Reading the interface of a minibinder for bacteriohemerythrin

The starting design is a 66-residue minibinder that lays two helices against bacteriohemerythrin from a Bacteroidales bacterium. Its second helix sits among the target's aliphatic and aromatic side chains, while its first makes a mix of nonpolar and polar contacts.

Target sequence: MGIVDWNNNFSVAVDSIDNDHKQLISIINQLFNAMTKGEGAKVLSPLVDELYKYTIYHFNREETYFRMTNYPNALQHNQEHAMFIQKVNEFKAKVSSGKLDFSPDMLNFLRDWLLHHITNVDAMYAEHFKKYGIK

Starting binder: DDEDESYEEYRREKLRMLEFLLELFEENLEKLKKYLEDNGVPEDEREKMLDEFVLLWFMIIAIILS

Predicted structure:
């Protein structure tokens, strides 16, 4: 039924986290189905609001886990989360105003943000990803 | 030493998940683009719907990877 089906590639081997991620996949499928029926605008704002609240909740859980395990860059990682939230708000405003020339700009921005996020974890893969993803 | 190995395993898992999610996102975005074009959705509406789709995917990828 959905455009995305849960499979083992999604699993992080923690049931509570996997269940949270299954809810995220359900949101993707709901939006895709609504857009194919011309109902995308009807469901987008409530879904974005729900996902935004969930993002804050999920980031807080991750930050607590990092603190409990003495993750060396917890403060920097928390700043990356805050930057992501700011970017989400910027994108929401641009979509509402119609000023974003969307798919190429959105893809490039997503890739650039994800690359920067990953460099705080493993720079080796960031260089490899640049070579194949942006070129 | 044990903490270092656990930290590196955590990093590798994040990168594996990133690669998987980016490939899935690109595939799904192309499917949606084609579906909207084949069904004659006007370009202005397609652009807005694709932006909304990318925005939601962006949030979901970040949550899963955070």
């Amino acid at each position: 039924m959905g455009i995305v089906d849960w499979n083992n590639n999604f699993s992080v081997a923690v049931d509570s986290i996997d269940n949270d991620h299954k809810q995220l996949i359900s949101i993707i499928n709901q939006l895709f189905n609504a857009m194919t029926k011309g109902e995308g605008a009807k469901v987008l704002s409530p879904l974005v609001d729900e996902l935004y609240k969930y993002t804050i909740y999920h980031f807080n859980r991750e930050e607590t886990y990092f603190r409990m395990t003495n993750y060396p860059n917890a403060l920097q990682h928390n700043q990356e989360h805050a930057m992501f939230i700011q970017k989400v708000n910027e994108f929401k405003a641009k979509v509402s105003s119609g000023k974003l020339d969307f798919s190429p700009d959105m893809l490039n921005f997503l890739r650039d943000w994800l690359l920067h996020h990953i460099t705080n974890v493993d720079a080796m893969y960031a260089e490899h990803f640049k070579k194949y993803g942006i070129k | 030493d044990d903490e270092d190995e656990s930290y590196e395993e955590y990093r590798r898992e994040k990168l594996r998940m990133l690669e998987f999610l980016l490939e899935l996102f690109e595939e799904n975005l192309e499917k949606l683009k084609k579906y909207l074009e084949d069904n004659g959705v006007p370009e202005d509406e397609r652009e807005k719907m694709l932006d909304e789709f990318v925005l939601l995917w962006f949030m979901i990828i970040a949550i899963i990877l955070s």

All structures and outcomes here come from computed models judged at the interface, and none is measured. Each variant is compared with the reference, the best design so far, and its edits are kept only if it comes out ahead.

Binder F58, on the second helix, rests against target F84, L110 and W113. What does F58→Q do? The variant comes out behind in the prediction, and the binder cannot be placed with confidence. A polar amide is probably a poor substitute for a ring among these nonpolar residues.

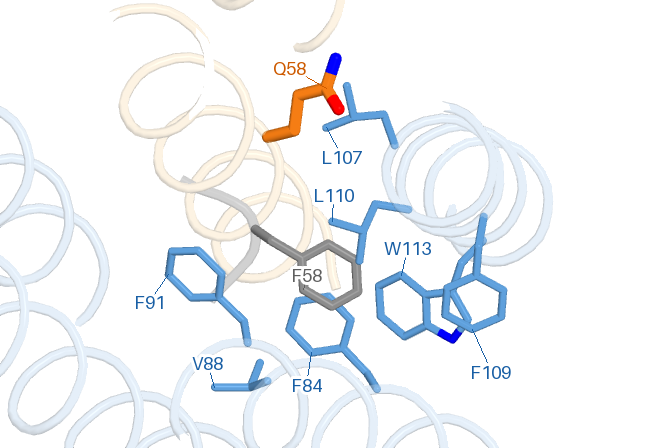
F58→Q near target F84, L110 and W113, with the old side chain gray, the new one orange and target residues blue. Only one of the repeated predictions is pictured each time, with dashes for its possible hydrogen bonds; a bond that most other predictions lack is treated as absent in the text.

Binder A62 also touches target F84 and W113. How does F58→R + A62→M fare? It falls far behind, with no reliable pose. Burying a charge and crowding the alanine's space are both plausible costs, but their shares cannot be separated.

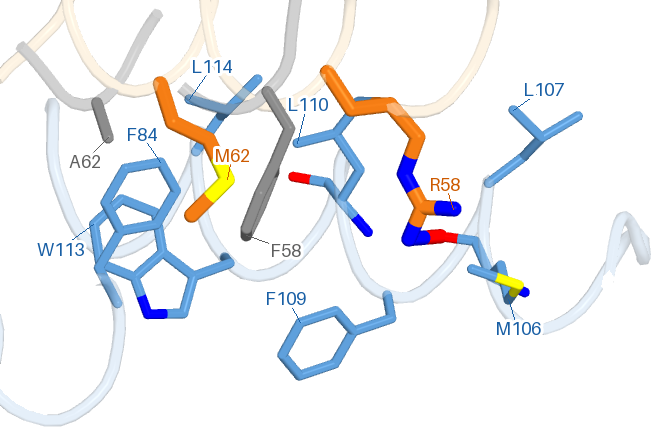
F58→R + A62→M near target F84, L110, W113 and L114.

On the first helix, binder Y35 lies against target T36, while the binder's terminal S66 grazes target H58, F59, E62 and H117. What follows from Y35→N + S66→N? The prediction puts it behind. No dependable pose emerges, so contacts cannot explain the loss.

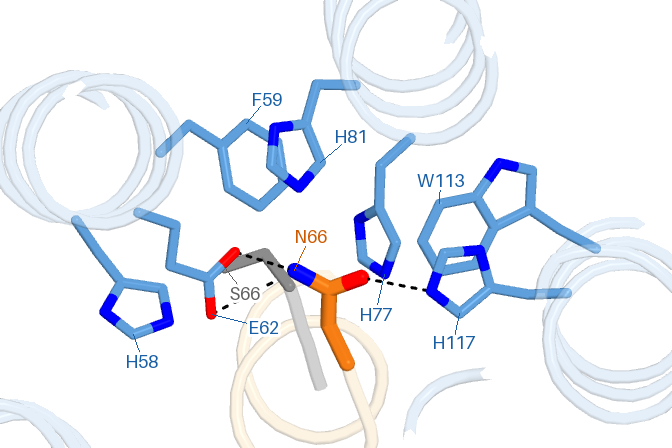
S66→N near target H58, F59, E62 and H117.

Binder K48, on the second helix, has no consistent partner. Does K48→R matter? It comes out ahead and becomes the reference. The arginine lies against target L100, and binder L55 gains target L110. Since the charge is unchanged, the longer reach is the likely benefit.

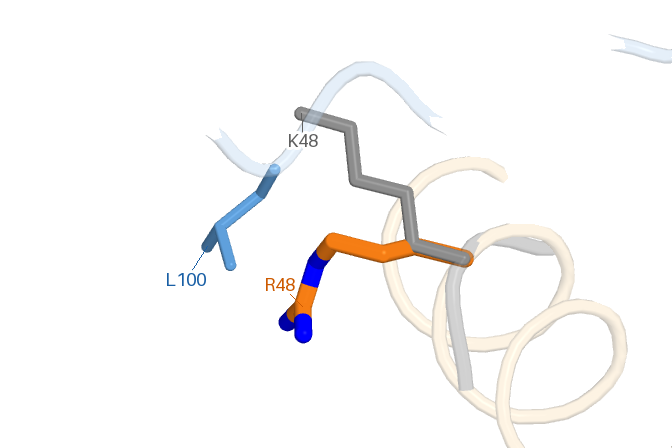
K48→R beside target L100, with the old binder laid onto the new pose.

Binder R11 brushes target D122, binder D51 touches target F102, and binder I63 sits among target L24, L51, T55 and H58. What about R11→N + D51→L + I63→N? This lands far behind. N11 still brushes its partner and the new leucine meets target V95 and M106, but N63 trades its packing for a hydrogen bond to target T55. The pose shifts, and binder R16 and Y35 lose their hydrogen bonds. Polarity at 63 may be costly, though no edit is isolated.

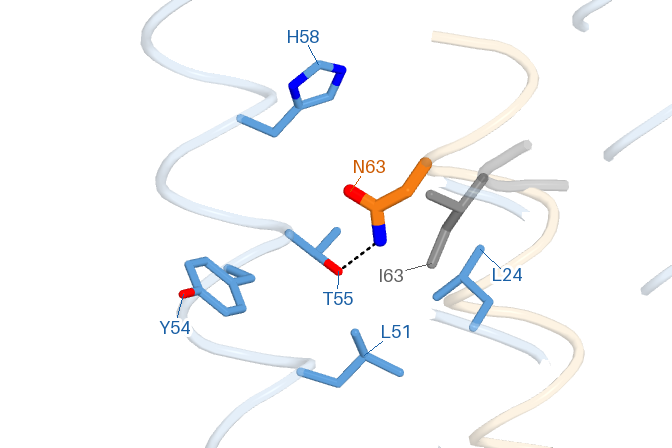
I63→N near target L24, L51, Y54, T55 and H58.

Binder F20, on the first helix, covers target N9 and F10, and binder Y35 both touches target T36 and hydrogen-bonds to its backbone. Where does F20→E + Y35→A land? Far behind, with no trustworthy placement. Two rings go at once, but a carboxylate beside target F10 seems a particularly poor match.

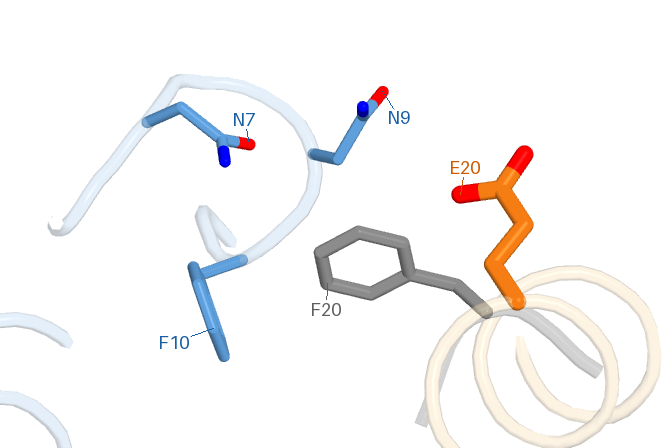
F20→E near target N7, N9 and F10, with the variant laid onto the earlier design's pose.

Binder L32 contacts target F32 and M35, while binder S66 hydrogen-bonds to target H58 and touches target F59. What does L32→Y + S66→E bring? The variant drops far behind. In a shifted pose, the tyrosine keeps only target F32. The glutamate hydrogen-bonds to target H77, H81, H117 and Y125 but sits close to target E62. Charge repulsion and lost first-helix contacts may outweigh the new bonds.

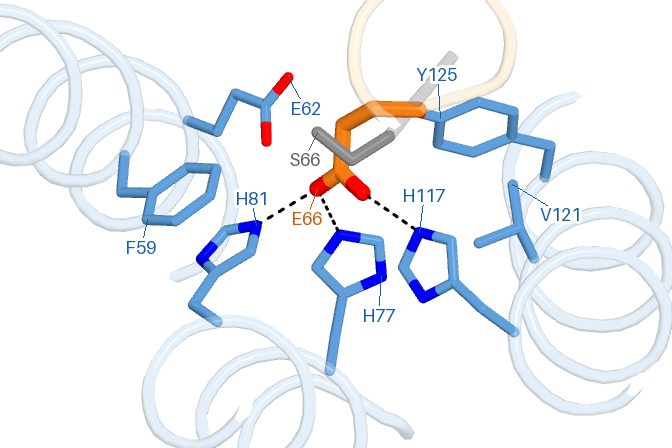
S66→E near target E62, H77, H81, H117 and Y125.

Midway along the second helix, binder L55 meets target F91, F102 and L110, and binder L56 meets target I27 and L31. How does L55→Y + L56→A compare? It trails by a wide margin. The tyrosine reaches target V48, F91 and M106 and hydrogen-bonds to the backbone of target V88, while the alanine hardly reaches anything. Too much bulk at one site or too little at the next could be responsible.

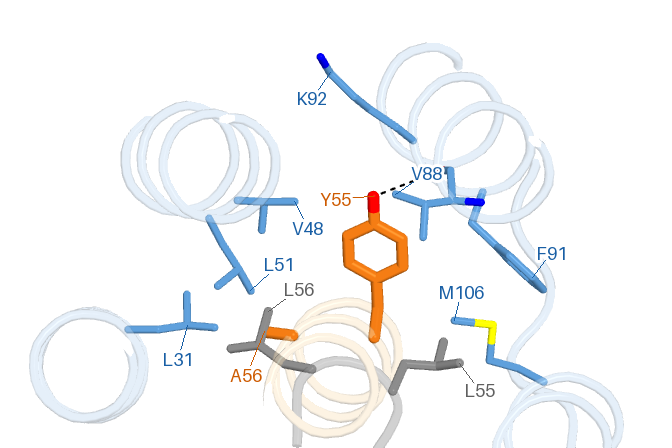
L55→Y + L56→A near target L31, V48, V88, F91 and M106.

With binder L55 in that same cluster and binder I64 touching target H21, what comes of L55→I + I64→M? The pair comes out ahead, and both edits join the reference. I55 contacts target F91, F102, M106 and L107, and M64 spans target H21, L24 and I25. Broader nonpolar packing probably helps, though neither edit can be credited alone.

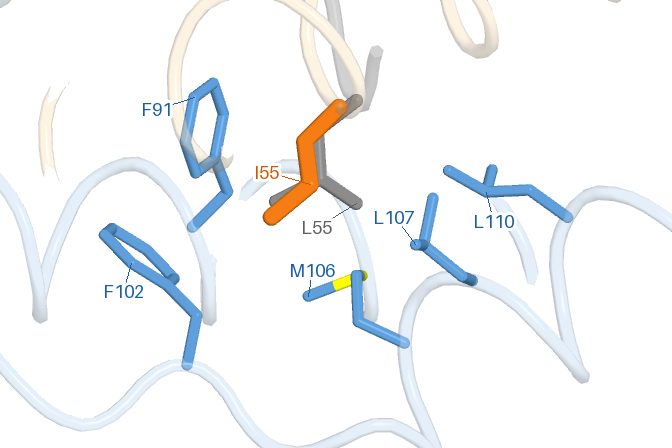
L55→I among target F91, F102, M106, L107 and L110.

On the first helix, binder M17 leans on target F10, and binder N28 skims target I3, V4 and F32. What is the effect of M17→I + N28→R? It ends up behind. The isoleucine has no steady contact, and the arginine only grazes target N29 and F32. Losing methionine's reach to the target ring is a likely cost.

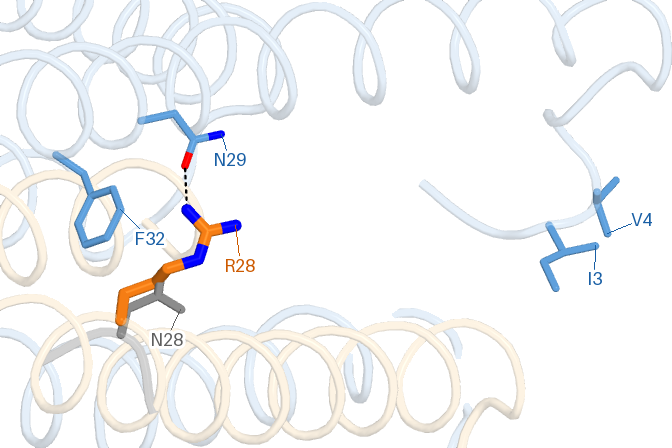
N28→R near target I3, V4, N29 and F32.

Binder M49, on the second helix, touches target M35. How does M49→V do? The prediction places it far behind. Valine keeps that contact, but binder E52 loses target F102 and binder L56 loses target I27. A short, branched side chain may seat the helix less well, although the contacts hardly explain so large a drop.

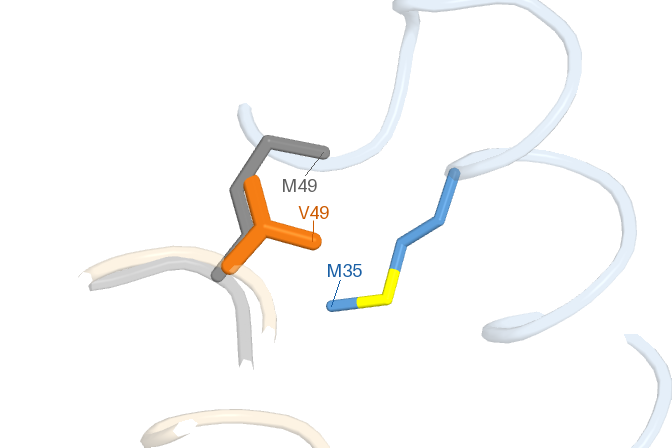
M49→V beside target M35.

Binder L56 lies against target I27 and L31. What happens with L56→V? It finishes about level, and the reference stays. Valine keeps target L31 and exchanges target I27 for F91, which suggests that a somewhat smaller nonpolar residue fits comparably.

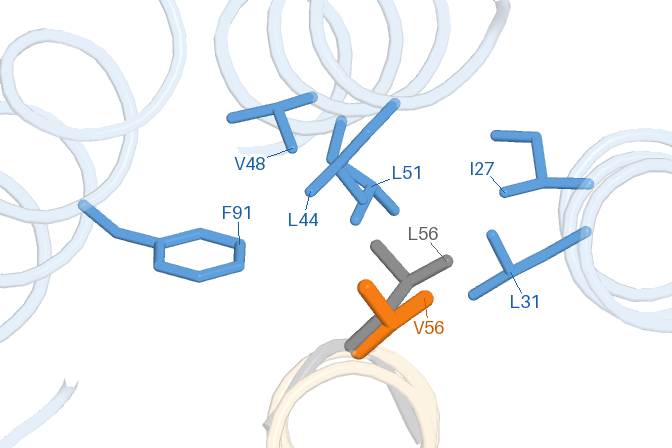
L56→V near target I27, L31 and F91.

Binder F20 covers target N9 and F10, binder Y35 holds target T36, and binder A62 faces target F84 and W113. What of F20→W + Y35→H + A62→S? It comes out behind. All three keep their partners and the tryptophan adds target N7, but binder L24 loses target F10. A hydroxyl in nonpolar surroundings at 62 could contribute, though the cause is unresolved.

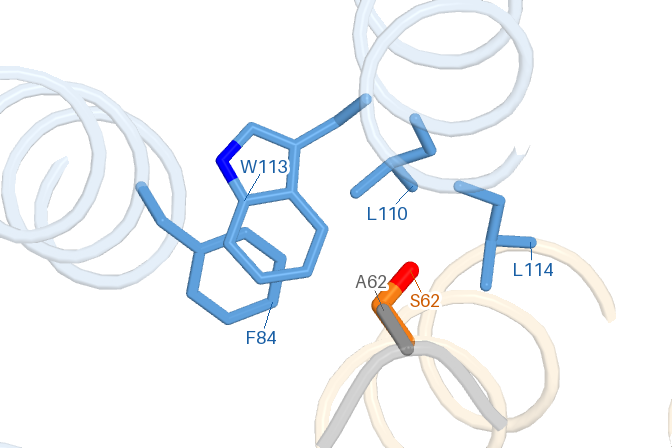
A62→S near target F84, L110, W113 and L114.

Binder N39, late in the first helix, has no steady contact, while binder I63 sits among target L24, L51, Y54, T55 and F84. Where does N39→R + I63→L land? Ahead in the prediction, so both edits are kept. The arginine hydrogen-bonds to the backbone of target T36, and the leucine keeps the old partners while adding target F59. Either the longer polar reach or the reshaped packing could explain the gain.

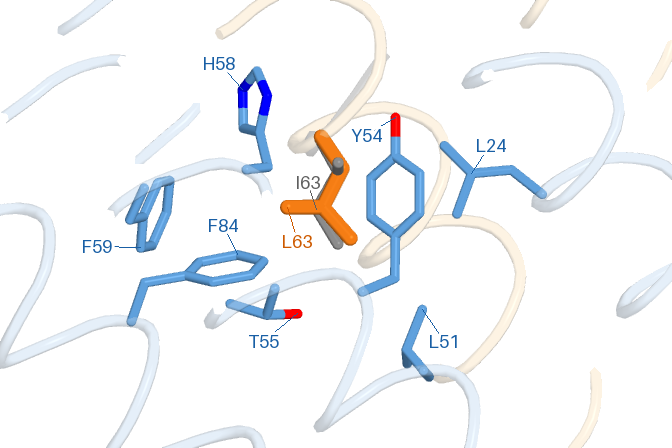
I63→L among target L24, L51, Y54, T55, F59 and F84.

Binder Y35 still rests on target T36. What does Y35→A do alone? It runs about even and is not kept. Alanine touches the same residue, so the ring appears dispensable here. That points toward F20→E in the earlier pairing, although the reference then lacked binder R39.

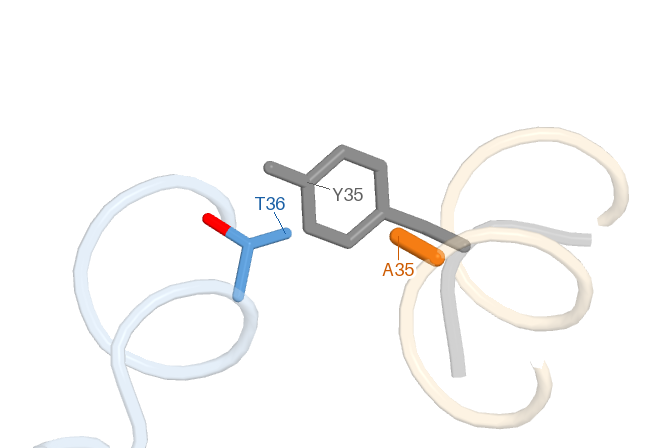
Y35→A beside target T36.

Binder M17 contacts target F10. How does M17→K fare? It falls behind. Lysine only skims target F10, V12 and H21, and binder R16 loses its hydrogen bond to the backbone of target N9. As with isoleucine, poorer packing against the target ring is the likely reason.

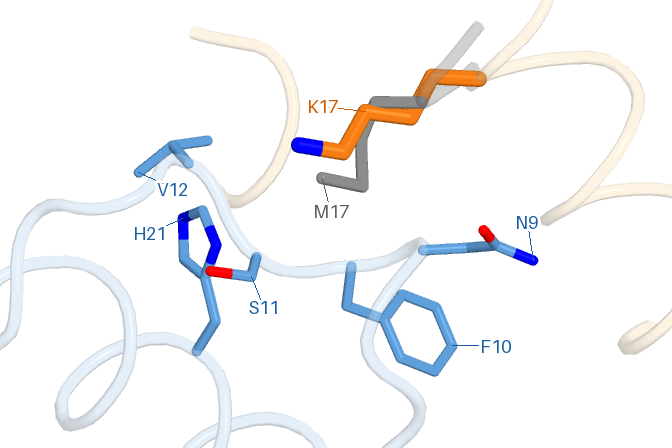
M17→K near target N9, F10, V12 and H21.

Binder L15, on the first helix, touches target Y125. Does L15→M change the standing? The two designs come out roughly level, and leucine stays. Methionine gives up that contact and merely brushes target I118, suggesting that this position contributes little.

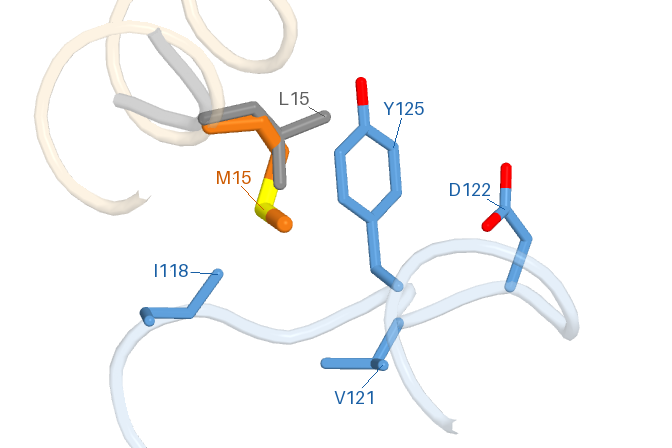
L15→M near target I118 and Y125.

Binder K31 touches target F32, binder L56 meets target I27 and L31, and binder M59 sits among target L51, F84, V88, F91, M106 and L110. What results from K31→E + L56→V + M59→I? It comes out ahead, and all three edits are kept. E31 adds a hydrogen bond to the backbone of target G2, V56 meets target L31 and F91, and I59 retains every partner but target F84. Binder F53 also gains target I28 and L31. Since L56→V alone is level, the gain probably involves the other edits or the combination.

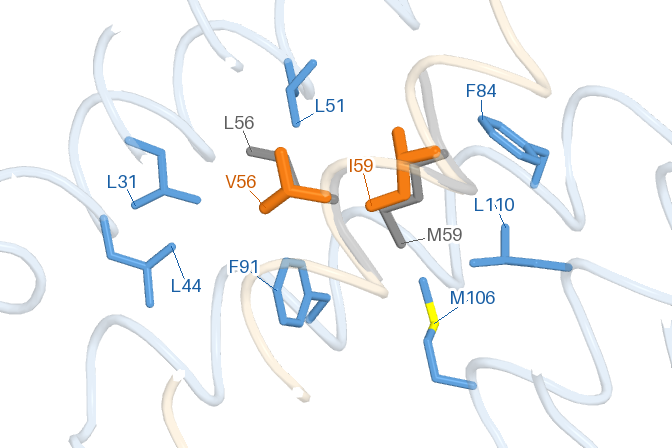
M59→I + L56→V near target L31, L51, F91, M106 and L110.

Binder F20 lies over target N9 and F10. What does F20→Y do? The prediction is about unchanged, so phenylalanine stays. Tyrosine keeps both contacts and hydrogen-bonds to target N7, a bond that may only replace one with water.

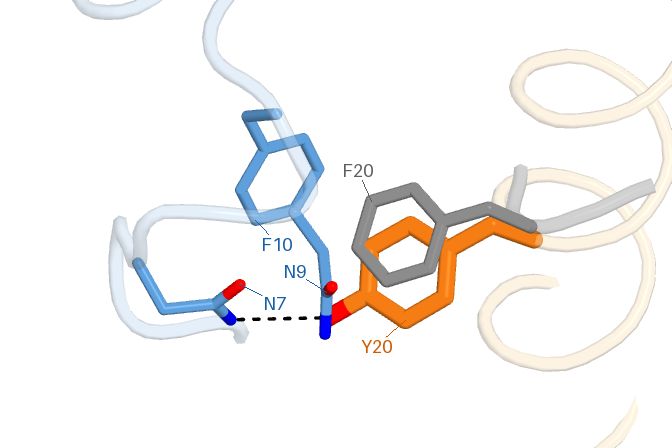
F20→Y near target N7, N9 and F10.

The best design overall carries K31→E + N39→R + K48→R + L55→I + L56→V + M59→I + I63→L + I64→M. It comes out far ahead of the start in the prediction, with a confidently modelled interface.

Final binder: DDEDESYEEYRREKLRMLEFLLELFEENLEELKKYLEDRGVPEDERERMLDEFVIVWFIIIALMLS

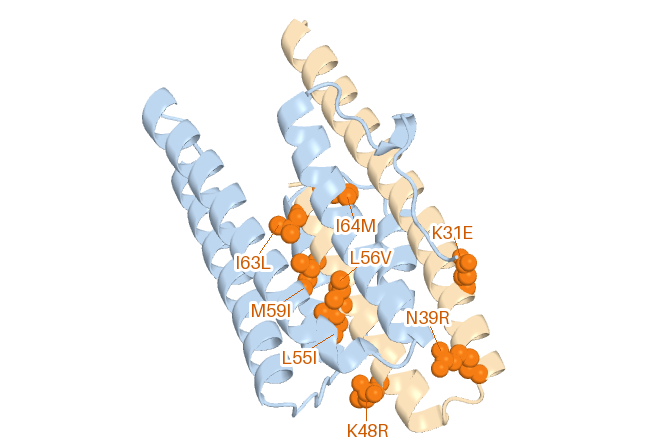
The final complex, with the target pale blue, the binder pale orange and side chains that differ from the start as orange spheres.

The predictions favor a nonpolar second helix with closely fitted side chains. On the binder, that means phenylalanine at 58, methionine at 49, leucine or valine at 56, and I55, I59, L63 and M64, each of which arrives alongside other edits. Binder F53, W57, I60 and I61 also line the interface but are untested, and alanine remains the best-supported choice at 62.

On the first helix, the predictions favor methionine at 17 and an aromatic ring at 20 against target F10, while positions 15 and 35 tolerate the single edits tried. Charged residues appear to suit the margins, where binder E31 and R39 reach the target backbone. Arginine is also favored at 48, although its contact does not persist in the final model.

The changes to avoid are a polar residue at 58, lysine at 17 and valine at 49. Combined edits also cast doubt on polarity at 62 or 63, acids at 20 or 66, and tyrosine at 55 paired with alanine at 56. In these models, a new hydrogen bond does not appear to repay disrupted nonpolar packing.